The target is a MerR HTH family regulatory protein from Actinomycetes: MKQRTRGRTVPTELAALAAGVSAATIRKWASRGRLTRYGSRNKAEYSLDELREILRENAARIAV

The starting binder is a nanobody (VHH) of 126 residues: EVQLVESGGGVVQPGGSLRLSCAASGFTFSRWLMYWYRQAAGIERELIASINTDGITNYVKSVKGRFTISRDNSENTMYLQMNSLRAEDTGLYYCAKPKVGGIYLAALLDPDGLYWGQGTLVTVSS

Computed backbone of the complex, before any changes:
């Protein structure tokens, strides 16, 4: 079980905007367990802390 | 030294258009995700648009369909085309660049993780 301080969460579109990826990518990350989905069925939200960690991993790979 | 210089702001009527520019220097512009923010008086800065190194764009709902972010890597310049302007679009518009890779969300978590320009003022009078 992923135990994290929930912290600030944002809707899917804002997560995509801030991360510079498609909304589909955000949903894919959530379906694969890389992001914890919060909120209602129609208003999914995601932890900014989890998003930051994914982007740090991706940037290390891309910056090469 | 990283520098970001916004320009193109002005006073327009509702329904009007403006094109903002962000001239970038001091880094390899083409390798970085870039952002536009805006700030109305008395509230915190709001992330409104982003463009990544592959040209993928994203927008907040309030501007989607009216604003278009773009970049010209040969000129180290990012743009924001603003159409169908409304009074609520009034504010200072900033471009921003992450300080390090993997901190693309800094404005949502930590504004100190971004380089900022000075801002350019957009006033939509009604």
């Amino acid at each position: 079980m992923k135990q994290r301080t929930r912290g600030r969460t944002v809707p899917t579109e804002l997560a995509a905007l801030a991360a510079g990826v498609s909304a589909a990518t955000i949903r894919k990350w959530a379906s694969r367990g890389r992001l914890t989905r919060y909120g209602s069925r129609n208003k999914a939200e995601y932890s900014l802390d989890e998003l930051r960690e994914i982007l740090r991993e991706n940037a290390a790979r891309i910056a090469v | 030294e990283v520098q970001l210089v916004e320009s193109g702001g002005g006073v327009v009527q509702p329904g009007g258009s403006l094109r903002l520019s962000c001239a970038a220097s001091g880094f390899t512009f083409s390798r970085w995700l870039m952002y536009w923010y805006r700030q109305a008086a008395g509230i915190e800065r709001e992330l409104i648009a982003s463009i990544n190194t592959d040209g993928i764009t994203n927008y907040v709902k309030s501007v989607k369909g009216r604003f278009t972010i773009s970049r010209d890597n040969s000129e180290n310049t990012m743009y924001l085309q603003m159409n169908s302007l409304r009074a609520e679009d009034t504010g200072l518009y900033y471009c921003a660049k992450p300080k390090v890779g993997g901190i693309y969300l800094a404005a949502l978590l930590d504004p100190d993780g971004l380089y900022w320009g000075q801002g350019t003022l957009v006033t939509v009078s009604s």

The site centres on the end of a target helix, A16 to A19, and the loop that follows at G20 and V21. The binder's Y35, S50, N52 and N58 form hydrogen bonds to the backbone there, with its L33, L47 and I56 packed alongside. Leucines in the binder's CDR3 loop reach a neighbouring helical patch made of target L48, L51 and L55. Numbering is sequential along each chain and follows no antibody scheme. Every structure and outcome here is computed, and none is measured.

## Mutant 1: L109F

Q: Binder L109, in CDR3, rests against target L48. What does L109F do to the starting design?

A: The mutant scores about level with the start, which is kept. Phenylalanine preserves the contact with target L48 and also reaches target R8, but the added contact brings no evident benefit.

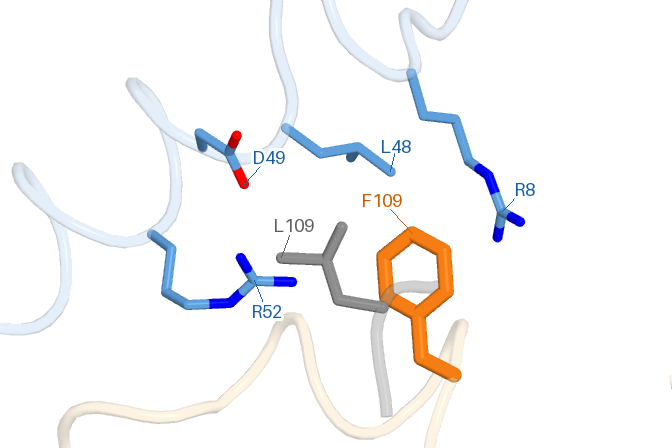
L109F is shown with the old side chain in gray, the new one in orange, and target R8, L48, D49 and R52 in blue. Throughout, dashed lines are the polar contacts of just the one model drawn; only those that persist from model to model count as bonds in the text.

## Mutant 2: N58E

Q: How does the starting design respond to N58E in CDR2?

A: It is less likely to bind, by the model, and the swap is dropped. Binder N58 hydrogen-bonds to the backbone of target A16 and V21 and lies against A16 and L17. With glutamate, the binder cannot be placed reliably. This longer, charged side chain cannot donate a hydrogen bond as an amide does, which may explain the loss.

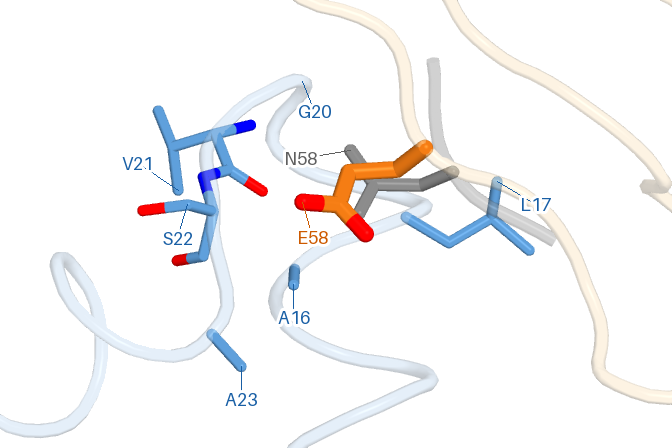
N58E is shown beside target A16, L17, G20 and V21.

## Mutant 3: N58I and L108M

Q: What happens when N58I in CDR2 is paired with L108M in CDR3?

A: The pair scores below the start, and neither swap is kept. Isoleucine cannot make the side-chain hydrogen bonds of binder N58, while methionine replaces a leucine that sits against target A18 and L48. The modelled complex is too uncertain to show new contacts, and the effects of the two swaps cannot be separated.

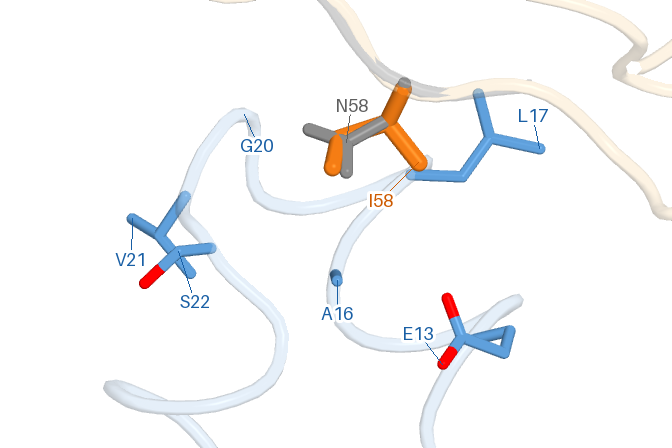
N58I, laid onto the earlier design's pose, appears near target A16, L17, G20 and V21.

## Mutant 4: S50M

Q: Binder S50 is a small polar residue in CDR2. How does S50M fare?

A: It comes out behind the start in the prediction and is set aside. Serine touches target L17 and hydrogen-bonds to its backbone. Methionine lacks the hydroxyl and needs more room. Either could matter, though the mutant gives no dependable arrangement to inspect.

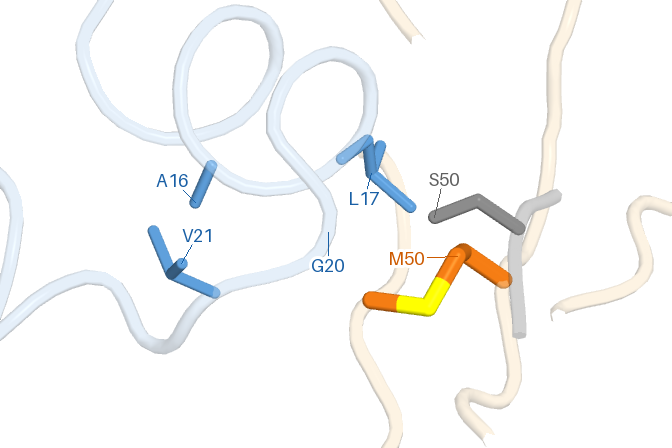
S50M is drawn with target A16, L17, G20 and V21.

## Mutant 5: S50V

Q: What about a more compact nonpolar residue there, with S50V?

A: This mutant also scores below the start, which remains the best design so far. Again the binder's placement is uncertain. Since neither valine nor methionine can replace serine's hydrogen bond to target L17, the position seems to need the hydroxyl, the small size, or both.

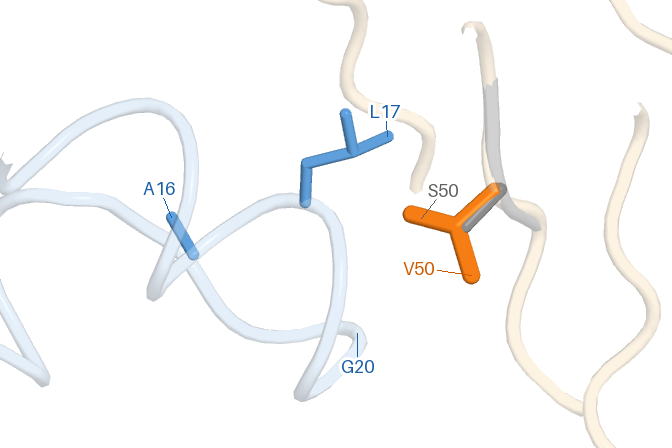
S50V is laid onto the earlier design's pose beside target A16, L17 and G20.

## Mutant 6: N58L

Q: Leucine resembles asparagine in shape but is nonpolar. What does N58L do?

A: By the model, it is less likely to bind than the start, so N58 stays. No clear docking emerges, and leucine has no amide to bond with the backbone of target A16 and V21. Taken with N58E, this suggests that neither similar shape nor polarity alone can stand in for asparagine.

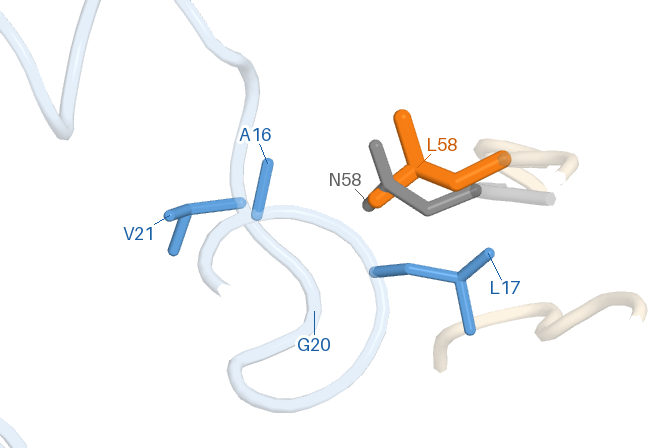
N58L appears next to target A16, L17, G20 and V21.

## Mutant 7: Y59V and I103G

Q: Y59V in CDR2 and I103G in CDR3 both trim side chains. How do they compare with the start?

A: Together they come out ahead in the prediction, and both are carried forward. Binder position 59 only grazes target L17, as tyrosine or as valine. Binder I103 brushes target R56, whereas glycine makes no lasting contact. These contacts do not explain the gain. Glycine might let CDR3 settle more comfortably, but neither swap is tested alone.

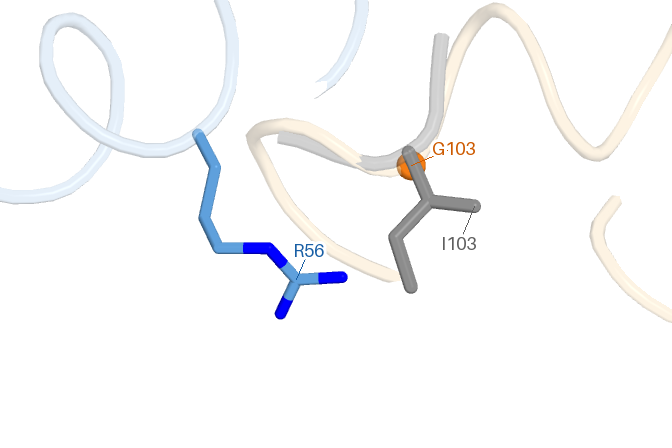
I103G is shown with target R56.

## Mutant 8: L109D

Q: What follows when L109D places a negative charge in CDR3?

A: The mutant scores above the best design so far and takes its place. Leucine's contact with target L48 gives way to salt bridges from aspartate to target R8 and R52, while binder L105 loses its contact with target A18. Pairing with the arginines plausibly outweighs the lost packing in this version of the loop.

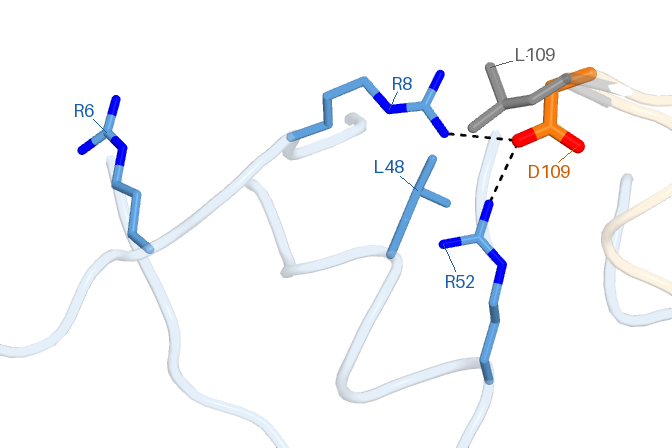
L109D is drawn among target R6, R8, L48 and R52.

## Mutant 9: Y104N and D109G

Q: How do two CDR3 swaps, Y104N and D109G, fare together?

A: They come out behind the best design so far in the prediction, and both are dropped. Binder Y104 lies against target L55, while asparagine only skims target A18. Glycine at 109 gives up the salt bridges and scarcely reaches target R8, although binder L105 regains target A18. Losing the charge may contribute, but the swap at 104 could matter too.

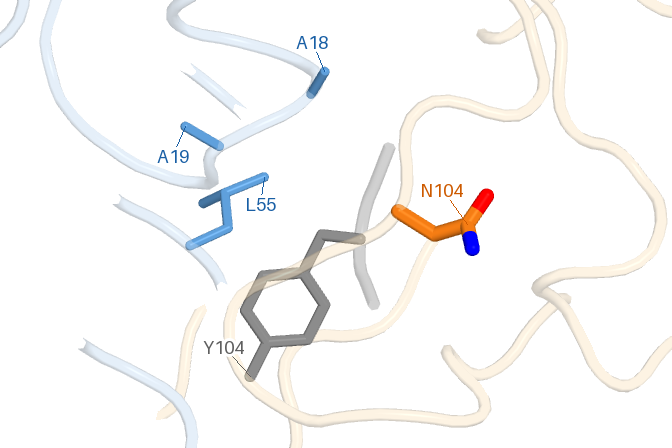
Y104N appears with target A18, A19 and L55.

## Mutant 10: Y104D

Q: With binder D109 in place, what does Y104D do on its own?

A: The mutant is more likely to bind, by the model, and becomes the best design so far. Tyrosine's contact with target L55 is replaced by a hydrogen bond from the backbone of D104 to target R52. Next door, binder L105 gains contacts with target A18 and A19. Removing the ring may help L105 settle, and an acid may suit the nearby arginines even without a salt bridge.

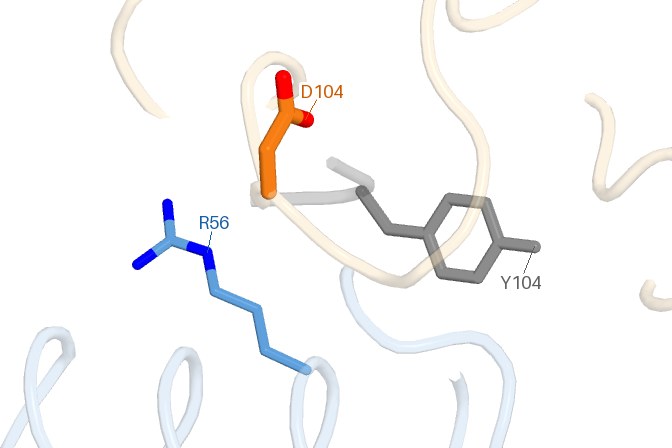
Y104D is shown near target R56, with the old binder laid onto the new pose.

## Mutant 11: G102K and L105S

Q: What is the effect of combining G102K and L105S in CDR3?

A: The mutant scores far below the best design so far and is discarded. Binder L105 nestles among target A18, A19, L51, R52 and L55. Serine hydrogen-bonds to the backbone of target L48 but rests only against L48 and R52. At binder position 102, lysine keeps just a faint contact with target A59. Binder D104 loses its backbone hydrogen bond, while L108 gains target V10 and D109 gains target L48. Removing leucine from a largely nonpolar pocket is a likely cause, though G102K cannot be ruled out.

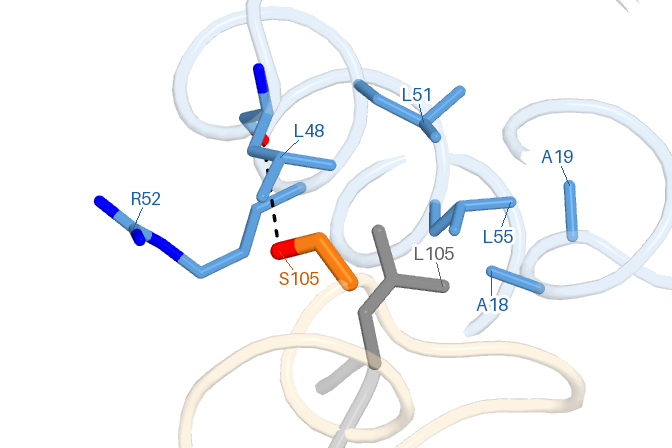
L105S is drawn among target A18, A19, L48, L51, R52 and L55.

## Mutant 12: D104E

Q: D104E keeps the charge and lengthens the side chain by one carbon. How does it compare?

A: It comes out ahead of the best design so far in the prediction and is carried forward. The backbone hydrogen bond to target R52 disappears, and glutamate only brushes target A18 and L55. The contacts do not account for the improvement, though they suggest that this hydrogen bond is dispensable.

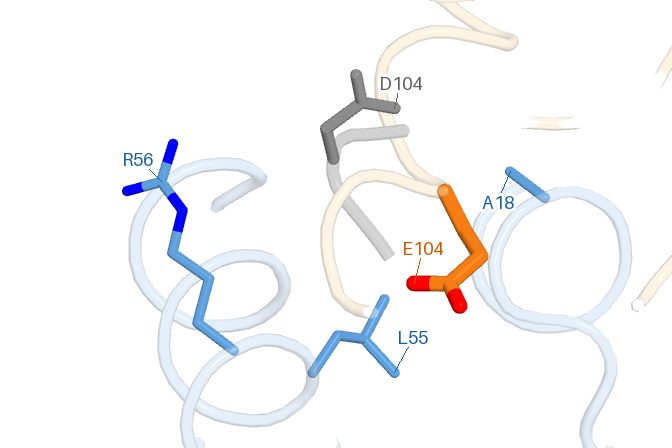
D104E is shown beside target A18, L55 and R56.

## Mutant 13: V59A

Q: What happens when V59A shrinks this CDR2 side chain further?

A: The prediction is about unchanged, and the best design so far keeps V59. Both residues make only glancing contact with target L17, which fits a position at the edge of the interface. Binder I56 loses its contact with target V21 at no clear cost.

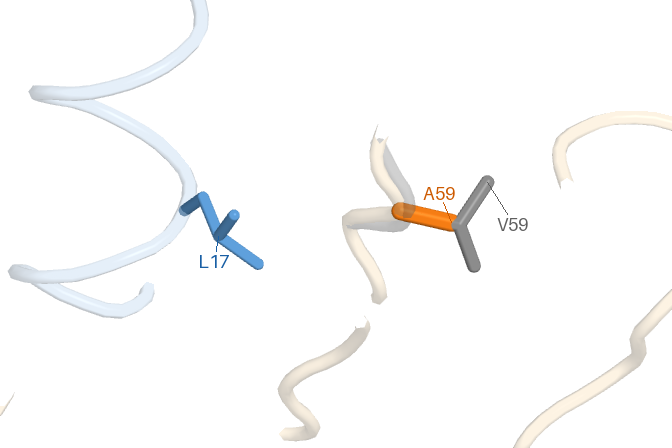
V59A appears with target L17.

## Mutant 14: E104F

Q: E104F puts an aromatic ring near nonpolar target residues. What is the result?

A: By the model, the mutant is far less likely to bind than the best design so far, so E104 stays. Phenylalanine presses against target A18, A19 and L55, where glutamate hardly makes contact, so more contact need not mean a better design. Tyrosine also ranks below an acid here, suggesting that the position favors negative charge, disfavors a bulky ring, or both.

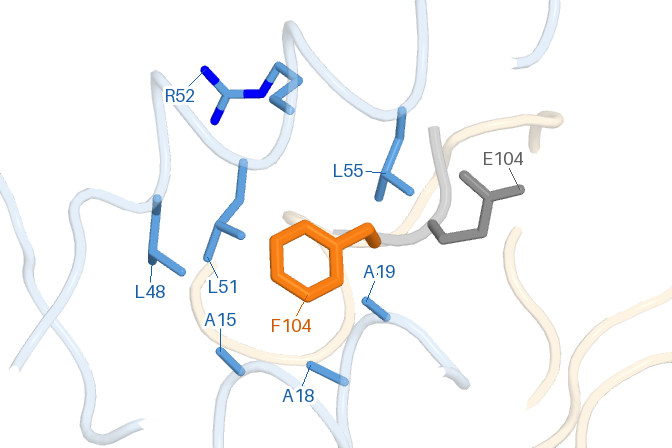
E104F is drawn with target residues including A18, A19, R52 and L55.

## Mutant 15: L33A

Q: Binder L33 sits in CDR1. How does L33A fare?

A: It comes out far behind the best design so far in the prediction and is not kept. Leucine covers target G20, while alanine has no consistent contact with the target. Glycine leaves its backbone exposed, and alanine is probably too short to reach it.

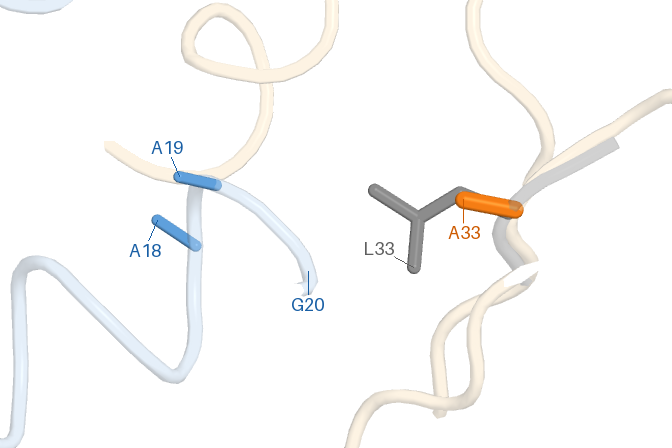
L33A is shown near target A18, A19 and G20.

## Mutant 16: L33Y

Q: And if the same position grows larger, with L33Y?

A: This mutant also scores far below the best design so far, and L33 is retained. Tyrosine still meets target G20 and adds A19, so lost contact is not the explanation. Its rigid ring or its hydroxyl may be awkward here. With the alanine result, this points to a close fit around leucine.

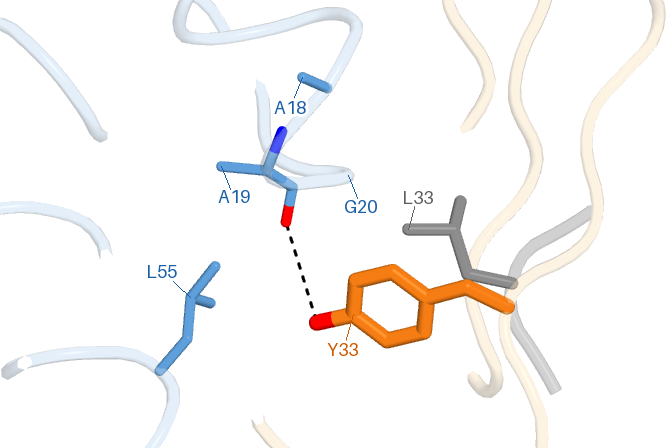
L33Y appears beside target A18, A19, G20 and L55.

## Mutant 17: D109L

Q: With binder E104 now present, what does restoring leucine through D109L do?

A: The mutant comes out about even with the best design so far in the prediction, and D109 stays. Aspartate, which by now forms a salt bridge only with target R52, yields to a leucine lying against target R8 and L48. Binder L105 loses its contact with target A18. The earlier advantage of aspartate therefore seems to depend on the surrounding loop, perhaps because E104 now supplies a negative charge too.

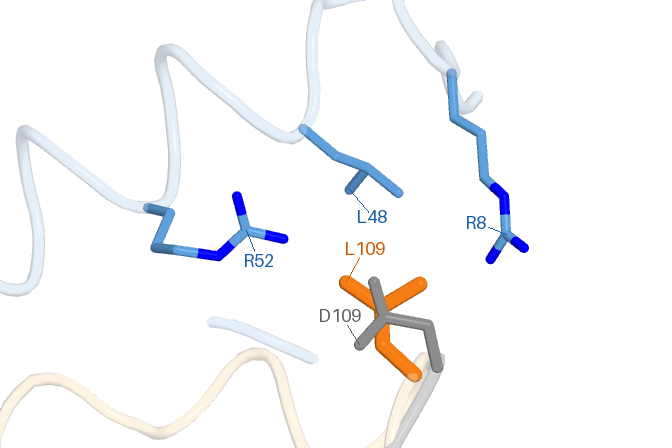
D109L is drawn with target R8, L48 and R52.

## The best design overall

Mutant 12 is the overall best and is far more likely to bind than the start, by the model. It carries Y59V, I103G, Y104E and L109D.

Its sequence is: EVQLVESGGGVVQPGGSLRLSCAASGFTFSRWLMYWYRQAAGIERELIASINTDGITNVVKSVKGRFTISRDNSENTMYLQMNSLRAEDTGLYYCAKPKVGGGELAALDDPDGLYWGQGTLVTVSS

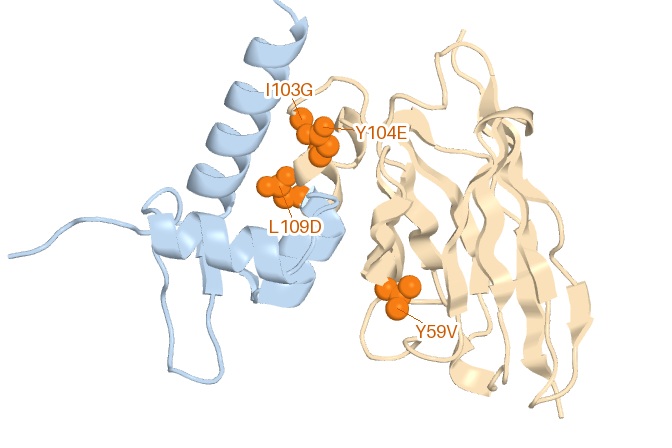
The whole final complex is shown with the target in pale blue, the binder in pale orange, and the side chains that differ from the start as orange spheres.

## What this target wants

The predictions favor a binder that hydrogen-bonds to the target backbone from A16 to V21. Binder Y35, S50, N52 and N58 do this in the confidently modelled final interface. Small, polar serine at 50 and the amide of asparagine at 58 are preferred over every replacement tried, while Y35 and N52 are untested. Beside them, binder position 33 does best with a medium-sized aliphatic side chain, leucine, over target G20.

In CDR3, the favored design sets nonpolar L105 against target A18, L48, L51, R52 and L55, and L108 against target L14, A18 and L48, though neither leucine is swapped alone. Binder position 104 prefers an acid, especially glutamate. Position 109 is more tolerant: aspartate can pair with target R52, but leucine does about as well once E104 is present. V59 and G103 are favored as a pair, and alanine serves about equally at 59.

The predictions argue against bulkier nonpolar residues at binder position 50, acidic or nonpolar replacements at 58, a much smaller or aromatic residue at 33, aromatic rings at 104 and, probably, a small polar residue at 105.